Biochemist: The target is a Pseudomonas BetI-type transcriptional repressor C-terminal domain-containing protein: MGIEGFKATWQAQIPELSKRIKANWYRQLTAVSASPTPAAATEAALIAKGYLVGLLDAEAIDEPAASLLGGYLVHIEQDVMARLGSS

The starting nanobody, numbered sequentially, is: EVQLVESGGGLVQAGGSLRLSCVASGIISDNNLLAWYRQPPGNERDWVATIFGDYTNYADSVKGRFTVSRDNAKNTLYLQMNSLEPEDTATYYCWDKKRKIWGQGTLVTVSS

Structural biologist: The structures are computed, so every binding effect is a prediction rather than a measurement.

Biochemist: In the binder, Ser29 in CDR1 has no steady target contact, while Tyr55 in CDR2 rests on target Ser67 and Gly71 and hydrogen-bonds to Ser67's backbone. Gain, loss or no change from S29L with Y55I?

Structural biologist: A predicted gain, making this the running best. Leu29 makes no steady contact, while Ile55 gives up the hydrogen bond and lies against target Leu68, Gly71 and Tyr72. A branched hydrocarbon probably suits this nonpolar helical patch, though neither substitution is tested alone.

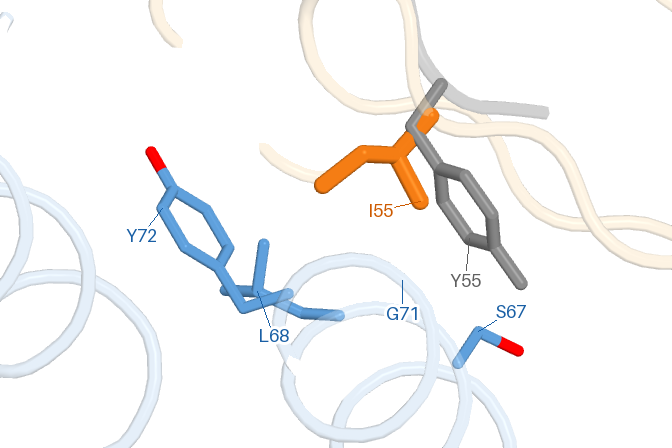
Y55I beside target Ser67, Leu68, Gly71 and Tyr72, with the old side chain gray, the new one orange and target residues blue. In every panel, a dashed line is a polar contact in that particular model; the text follows the consensus of the predictions, so the two can differ.

Biochemist: The binder's Leu33, in CDR1, touches target Gln13 and Pro64, and its backbone hydrogen-bonds to Gln13. True or false: compared with the running best, L33N changes binding very little.

Structural biologist: False; predicted binding deteriorates sharply. No reliable bound arrangement emerges. A polar amide probably cannot replace leucine's hydrophobic packing.

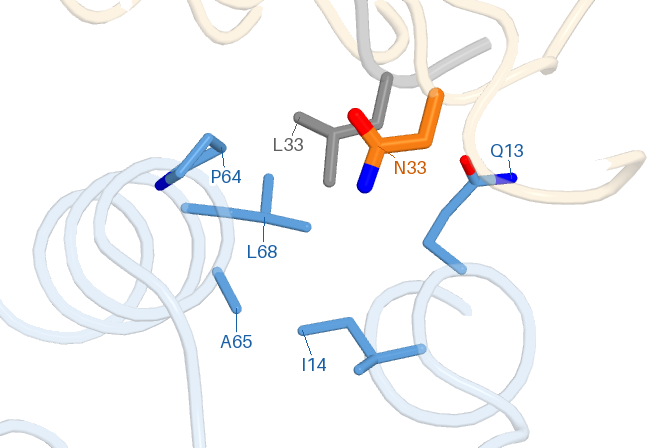
L33N near target Gln13, Pro64 and Leu68.

Biochemist: Lys97 in CDR3 touches target Ile14 and forms salt bridges with Glu16 and Asp62. If K97R were the only difference from the running best, would binding remain the same?

Structural biologist: No, it is predicted to increase, and Arg97 is kept. It retains the salt bridges, leans on target Asp62 and hydrogen-bonds to Gln13's backbone. Its broad guanidinium group probably serves these partners better than lysine's amine. Elsewhere, binder Asp54 gains a hydrogen bond to target His75.

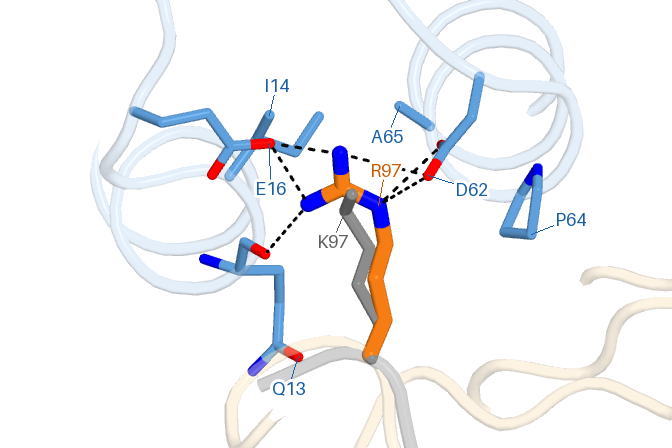
K97R among target Gln13, Ile14, Glu16 and Asp62.

Biochemist: Ile28 and Asp30 in CDR1 make no lasting target contact. Identify the impact of I28T with D30E on binding strength.

Structural biologist: Computed binding strength increases, and both are carried forward. Neither the more polar Thr28 nor the longer Glu30 engages the target steadily, so the contacts don't explain the gain.

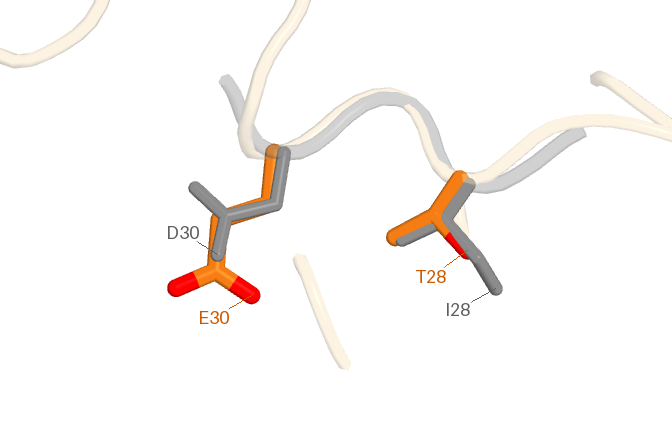
I28T and D30E, with no target residue close enough to draw.

Biochemist: Asp54 in CDR2 now only grazes target His75, while binder Arg97 pairs with target Glu16 and Asp62. Gain, loss or no change from D54E with R97K?

Structural biologist: A predicted loss. Glu54 finds no steady partner, and Lys97 keeps the salt bridges but packs against target Ile14 instead of Asp62. That fits the earlier preference for arginine, although Glu54 may contribute.

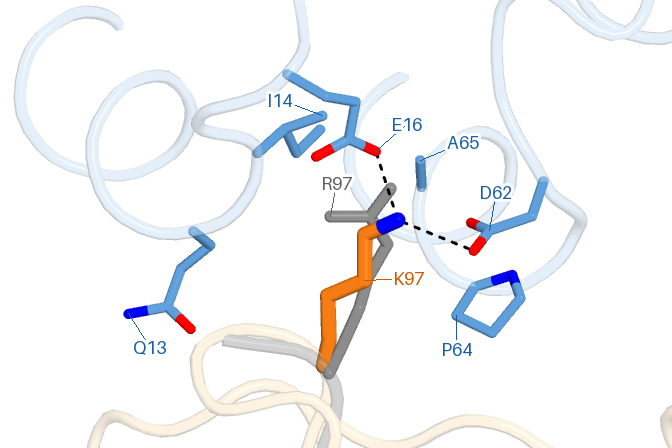
R97K among target Ile14, Glu16 and Asp62.

Biochemist: Binder Leu33 sits against target Gln13, Pro64 and Leu68, and Thr50 in CDR2 against Pro64 and Ser67. True or false: L33K with T50V changes binding very little.

Structural biologist: False; modelled binding deteriorates greatly, and the nanobody cannot be placed reliably. Burying a charge at position 33 is a plausible cause, but valine also removes Thr50's hydroxyl.

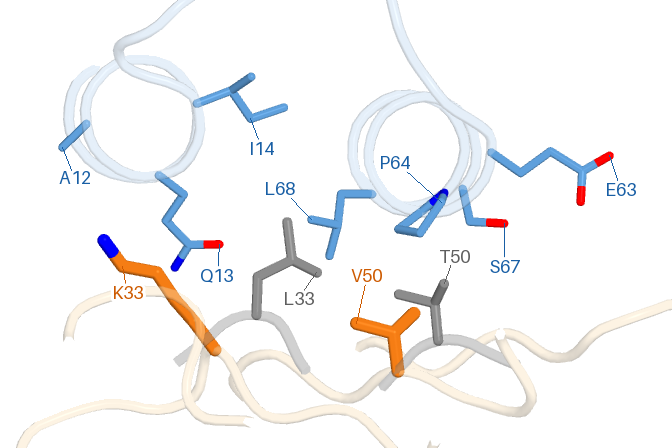
L33K and T50V near target Gln13, Pro64, Ser67 and Leu68.

Biochemist: Ala35 in CDR1 touches target Pro64. If A35W were the only difference, would binding remain the same?

Structural biologist: No, it is predicted to decrease steeply. Trp35 reaches target Pro64 and Leu68, but the nanobody shifts. Its Leu33 and Tyr37 leave Pro64, and its Asn31 loses a backbone hydrogen bond to target Gln13. Binder Trp47 and Phe52 pick up target Ser67 and Phe6, respectively, yet the indole seems too bulky for the original fit.

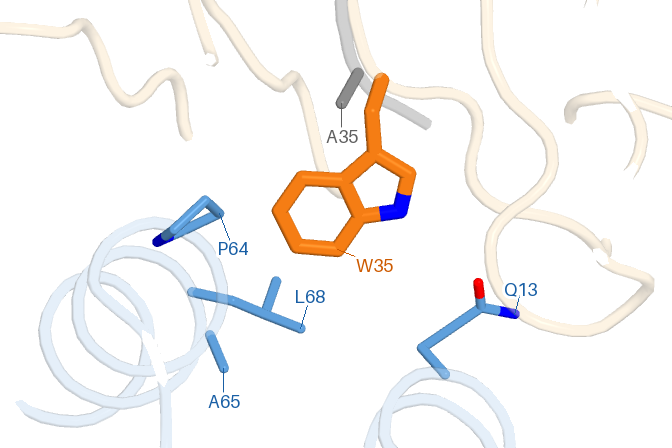
A35W near target Pro64 and Leu68, with the old binder laid onto the new pose.

Biochemist: Gly53 in CDR2 has no steady partner, and binder Arg97 bridges target Glu16 and Asp62. What is the impact of G53N with R97Q?

Structural biologist: Predicted binding strength decreases. Asn53 adds no lasting contact, Gln97 offers just a hydrogen bond to target Asp62, and binder Trp95 leaves target Pro64. Losing the positive charge is the likeliest explanation, though it isn't isolated.

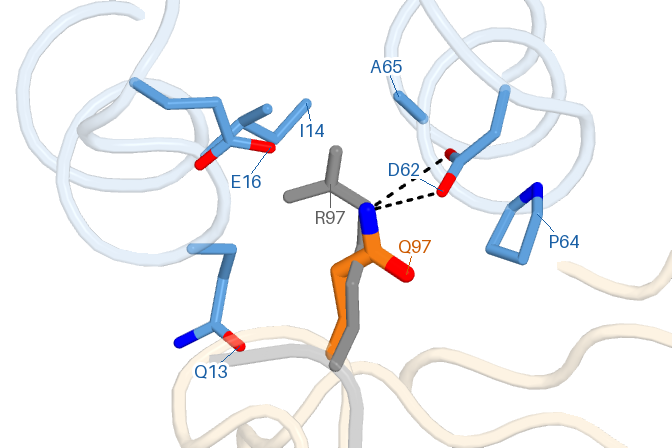
R97Q near target Glu16 and Asp62.

Biochemist: Binder Ile55 lies against target Gly71 and Tyr72, and Arg97 still has its acidic partners. Gain, loss or no change from I55V with R97H?

Structural biologist: A large predicted loss. Val55 only brushes target Gly71, His97 makes hydrogen bonds to Glu16 and Asp62 in place of salt bridges, and binder Trp95 loses target Pro64. Valine's shorter reach and histidine's mostly neutral ring may both matter.

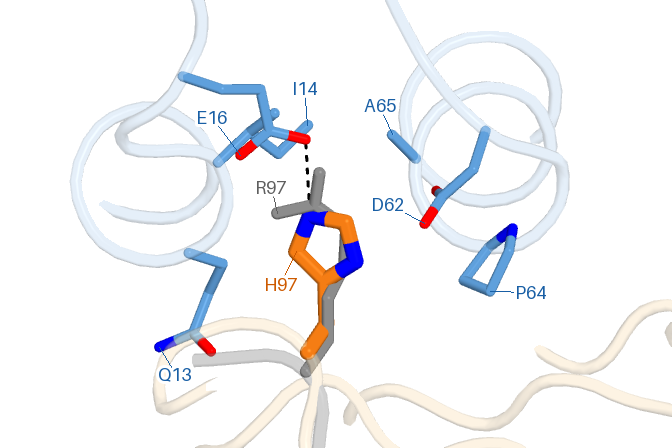
R97H near target Glu16 and Asp62.

Biochemist: The binder's Ala35 and its CDR3 residue Trp95 both meet target Pro64. True or false: A35L with W95K changes binding very little.

Structural biologist: False; computed binding deteriorates severely, with no dependable complex. Leucine may crowd the proline, while lysine puts a charge where an aromatic face met its nonpolar ring. Either could be responsible.

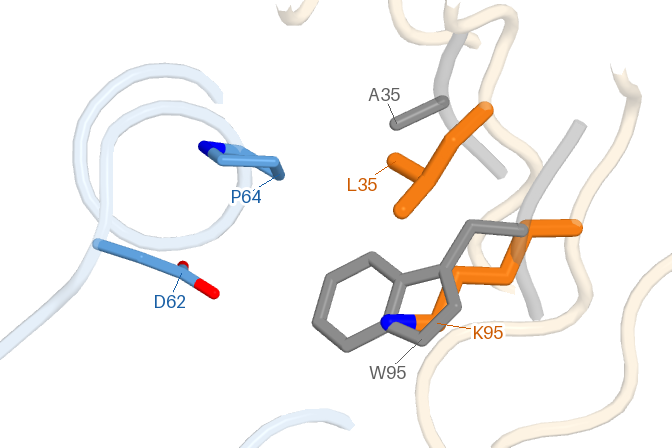
A35L and W95K beside target Asp62 and Pro64.

Biochemist: In CDR2, Gly53 lacks a steady contact, while Asn57 touches and hydrogen-bonds to target Ser67. If G53E and N57D were the only differences, would binding remain the same?

Structural biologist: No, it is expected to increase, and both join the running best. Asp57 keeps those contacts, and binder Thr50 gains a hydrogen bond to the same serine. A carboxylate may accept the serine's hydrogen bond better, though Glu53 could contribute even without a steady contact.

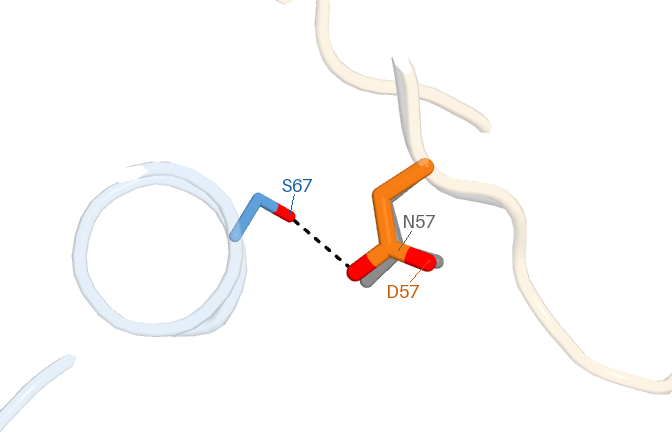
N57D beside target Ser67.

Biochemist: Binder Asp57 bonds to target Ser67, and Arg97 engages target Glu16, Asp62 and Gln13's backbone. Identify the impact of D57N with R97E.

Structural biologist: Predicted binding strength decreases sharply. Glu97 brings a negative charge close to those target acids, which probably repel it. Binder Asn57 still touches target Ser67, but neither it nor Thr50 hydrogen-bonds there, and Trp95 loses target Pro64, so the damage may be shared.

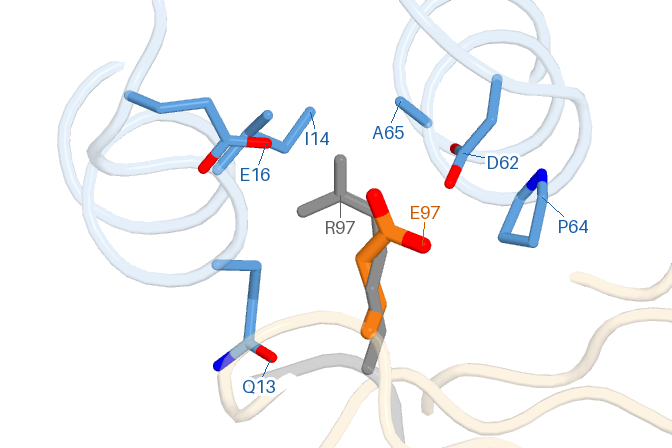
R97E near target Gln13, Glu16 and Asp62.

Biochemist: Binder Leu33 contacts target Gln13, Pro64 and Leu68, while Ile55 spans target Gly71, Tyr72 and His75. Gain, loss or no change from L33S with I55V?

Structural biologist: A heavy predicted loss, leaving no trustworthy placement. Both substitutions remove nonpolar surface. The earlier Asn33 variant makes serine a likely cause, without clearing valine.

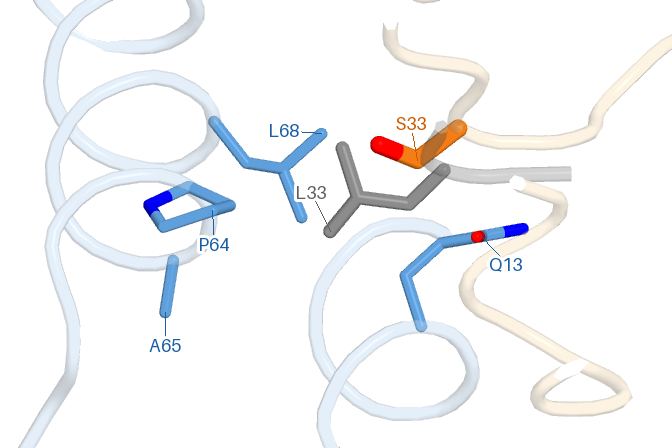
L33S near target Gln13, Pro64 and Leu68.

Biochemist: Phe52 in CDR2 rests on target Thr9, Gln13 and Leu68, and Ile55 on target Gly71, Tyr72 and His75. True or false: F52W with I55D changes binding very little.

Structural biologist: False; modelled binding deteriorates greatly. Trp52 retains only Leu68. Asp55 touches and hydrogen-bonds to His75 but abandons Gly71 and Tyr72, while binder Asp54 loses its own bond to that histidine. Poorer hydrophobic packing at either position could explain it.

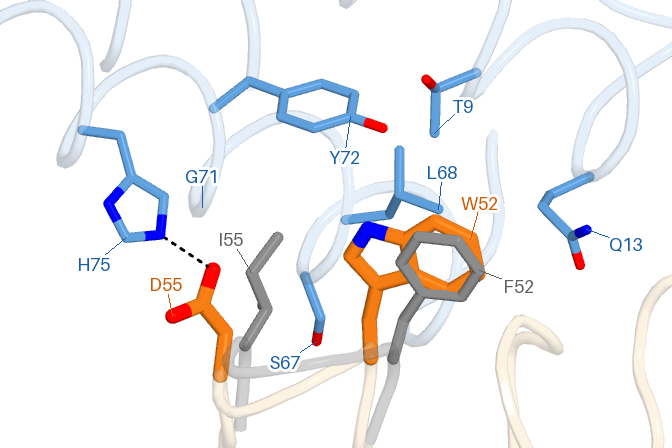
F52W and I55D with target Thr9, Gln13, Leu68, Gly71, Tyr72 and His75.

Biochemist: Asn32 in CDR1 skims target Gln13, and binder Asp57 touches and bonds to target Ser67. If N32T and D57S were the only differences, would binding remain the same?

Structural biologist: Yes, it is predicted to remain about the same, so the running best stands. Thr32 still skims Gln13 and Ser57 keeps the hydrogen bond, although binder Arg97 loses its bond to Gln13's backbone. Hydrogen bonding may matter more than charge at position 57.

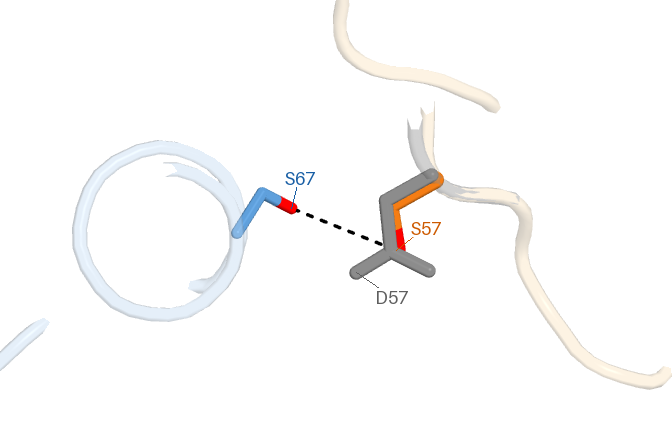
D57S beside target Ser67.

Biochemist: Binder Thr50 sits against target Pro64 and Ser67, hydrogen-bonding to the serine. Identify the impact of T50V alone.

Structural biologist: Computed binding strength decreases. Val50 keeps only Pro64, binder Ala35 and Trp95 lose that proline, and Leu33 stops packing against target Gln13. Since valine is nearly threonine's shape, the missing hydroxyl is the likely cause.

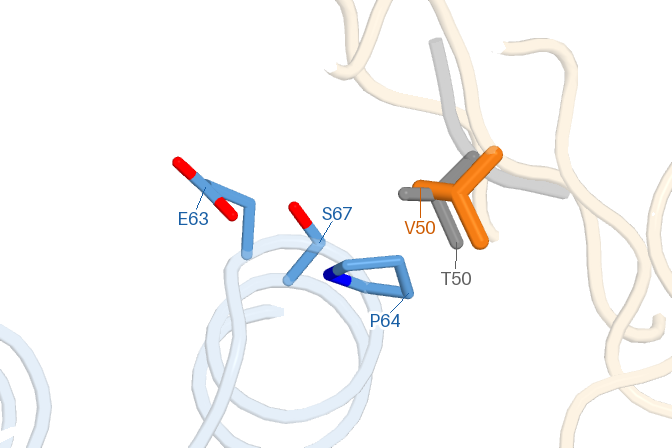
T50V beside target Glu63, Pro64 and Ser67.

Biochemist: Binder Leu33 nestles among target Gln13, Pro64 and Leu68, with its backbone bonded to Gln13. Gain, loss or no change from L33F?

Structural biologist: A large predicted loss. Phe33 keeps those contacts and adds target Ile14 and Ala65, while binder Phe52 gains target Tyr72. However, binder Ala35, Tyr37 and Thr50 all lose Pro64. The larger ring seems to gain its contacts at its neighbours' expense.

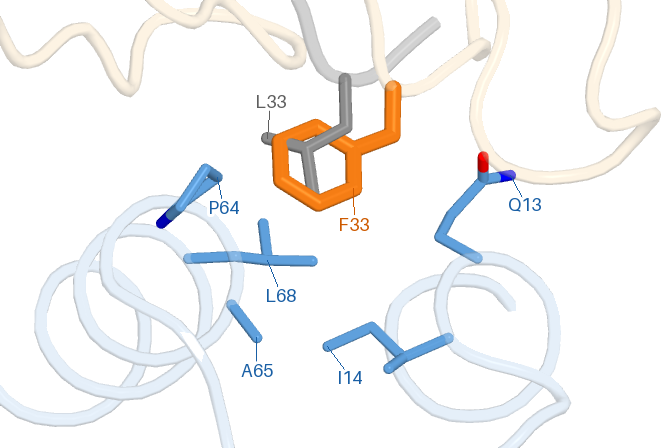
L33F among target Gln13, Ile14, Pro64, Ala65 and Leu68.

Biochemist: Which design is best overall?

Structural biologist: The variant carrying I28T, S29L, D30E, G53E, Y55I, N57D and K97R. It has a confidently modelled interface and is predicted to bind far better than the start. Its sequence is: EVQLVESGGGLVQAGGSLRLSCVASGITLENNLLAWYRQPPGNERDWVATIFEDITDYADSVKGRFTVSRDNAKNTLYLQMNSLEPEDTATYYCWDRKRKIWGQGTLVTVSS

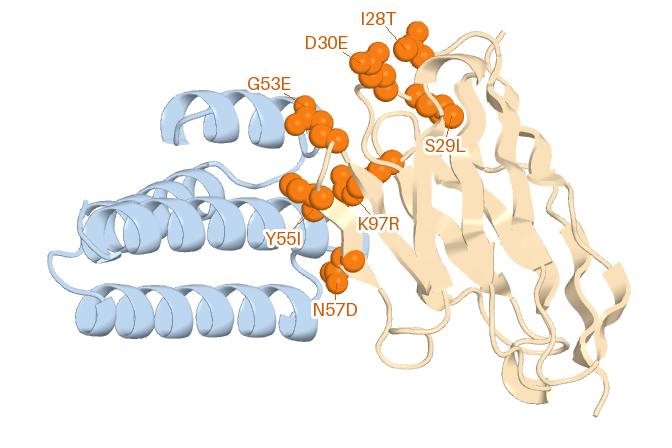
The whole final complex, with the target pale blue, the binder pale orange and side chains that differ from the start as orange spheres.

Biochemist: What does this target want from a binder?

Structural biologist: The predictions favor a snug fit around target Pro64, supplied by binder Leu33, Ala35, Thr50, Trp95 and the framework's Tyr37 and Trp47. They prefer leucine at 33, a small residue at 35 and threonine's hydroxyl at 50. Target Ser67 also seems to want a hydrogen-bonding partner at binder position 57.

Along the target's helices, they favor hydrophobic packing from binder Phe52 and Ile55, though that evidence comes from paired substitutions. At the target's acidic loop residues, Glu16 and Asp62, they favor a positive charge at binder position 97, with arginine ahead of lysine.

They argue against polar or aromatic replacements at 33, bulk at 35, a shorter or acidic side chain at 55, and a neutral or negative one at 97. Added contacts appear not to pay when they disturb the fit around target Pro64.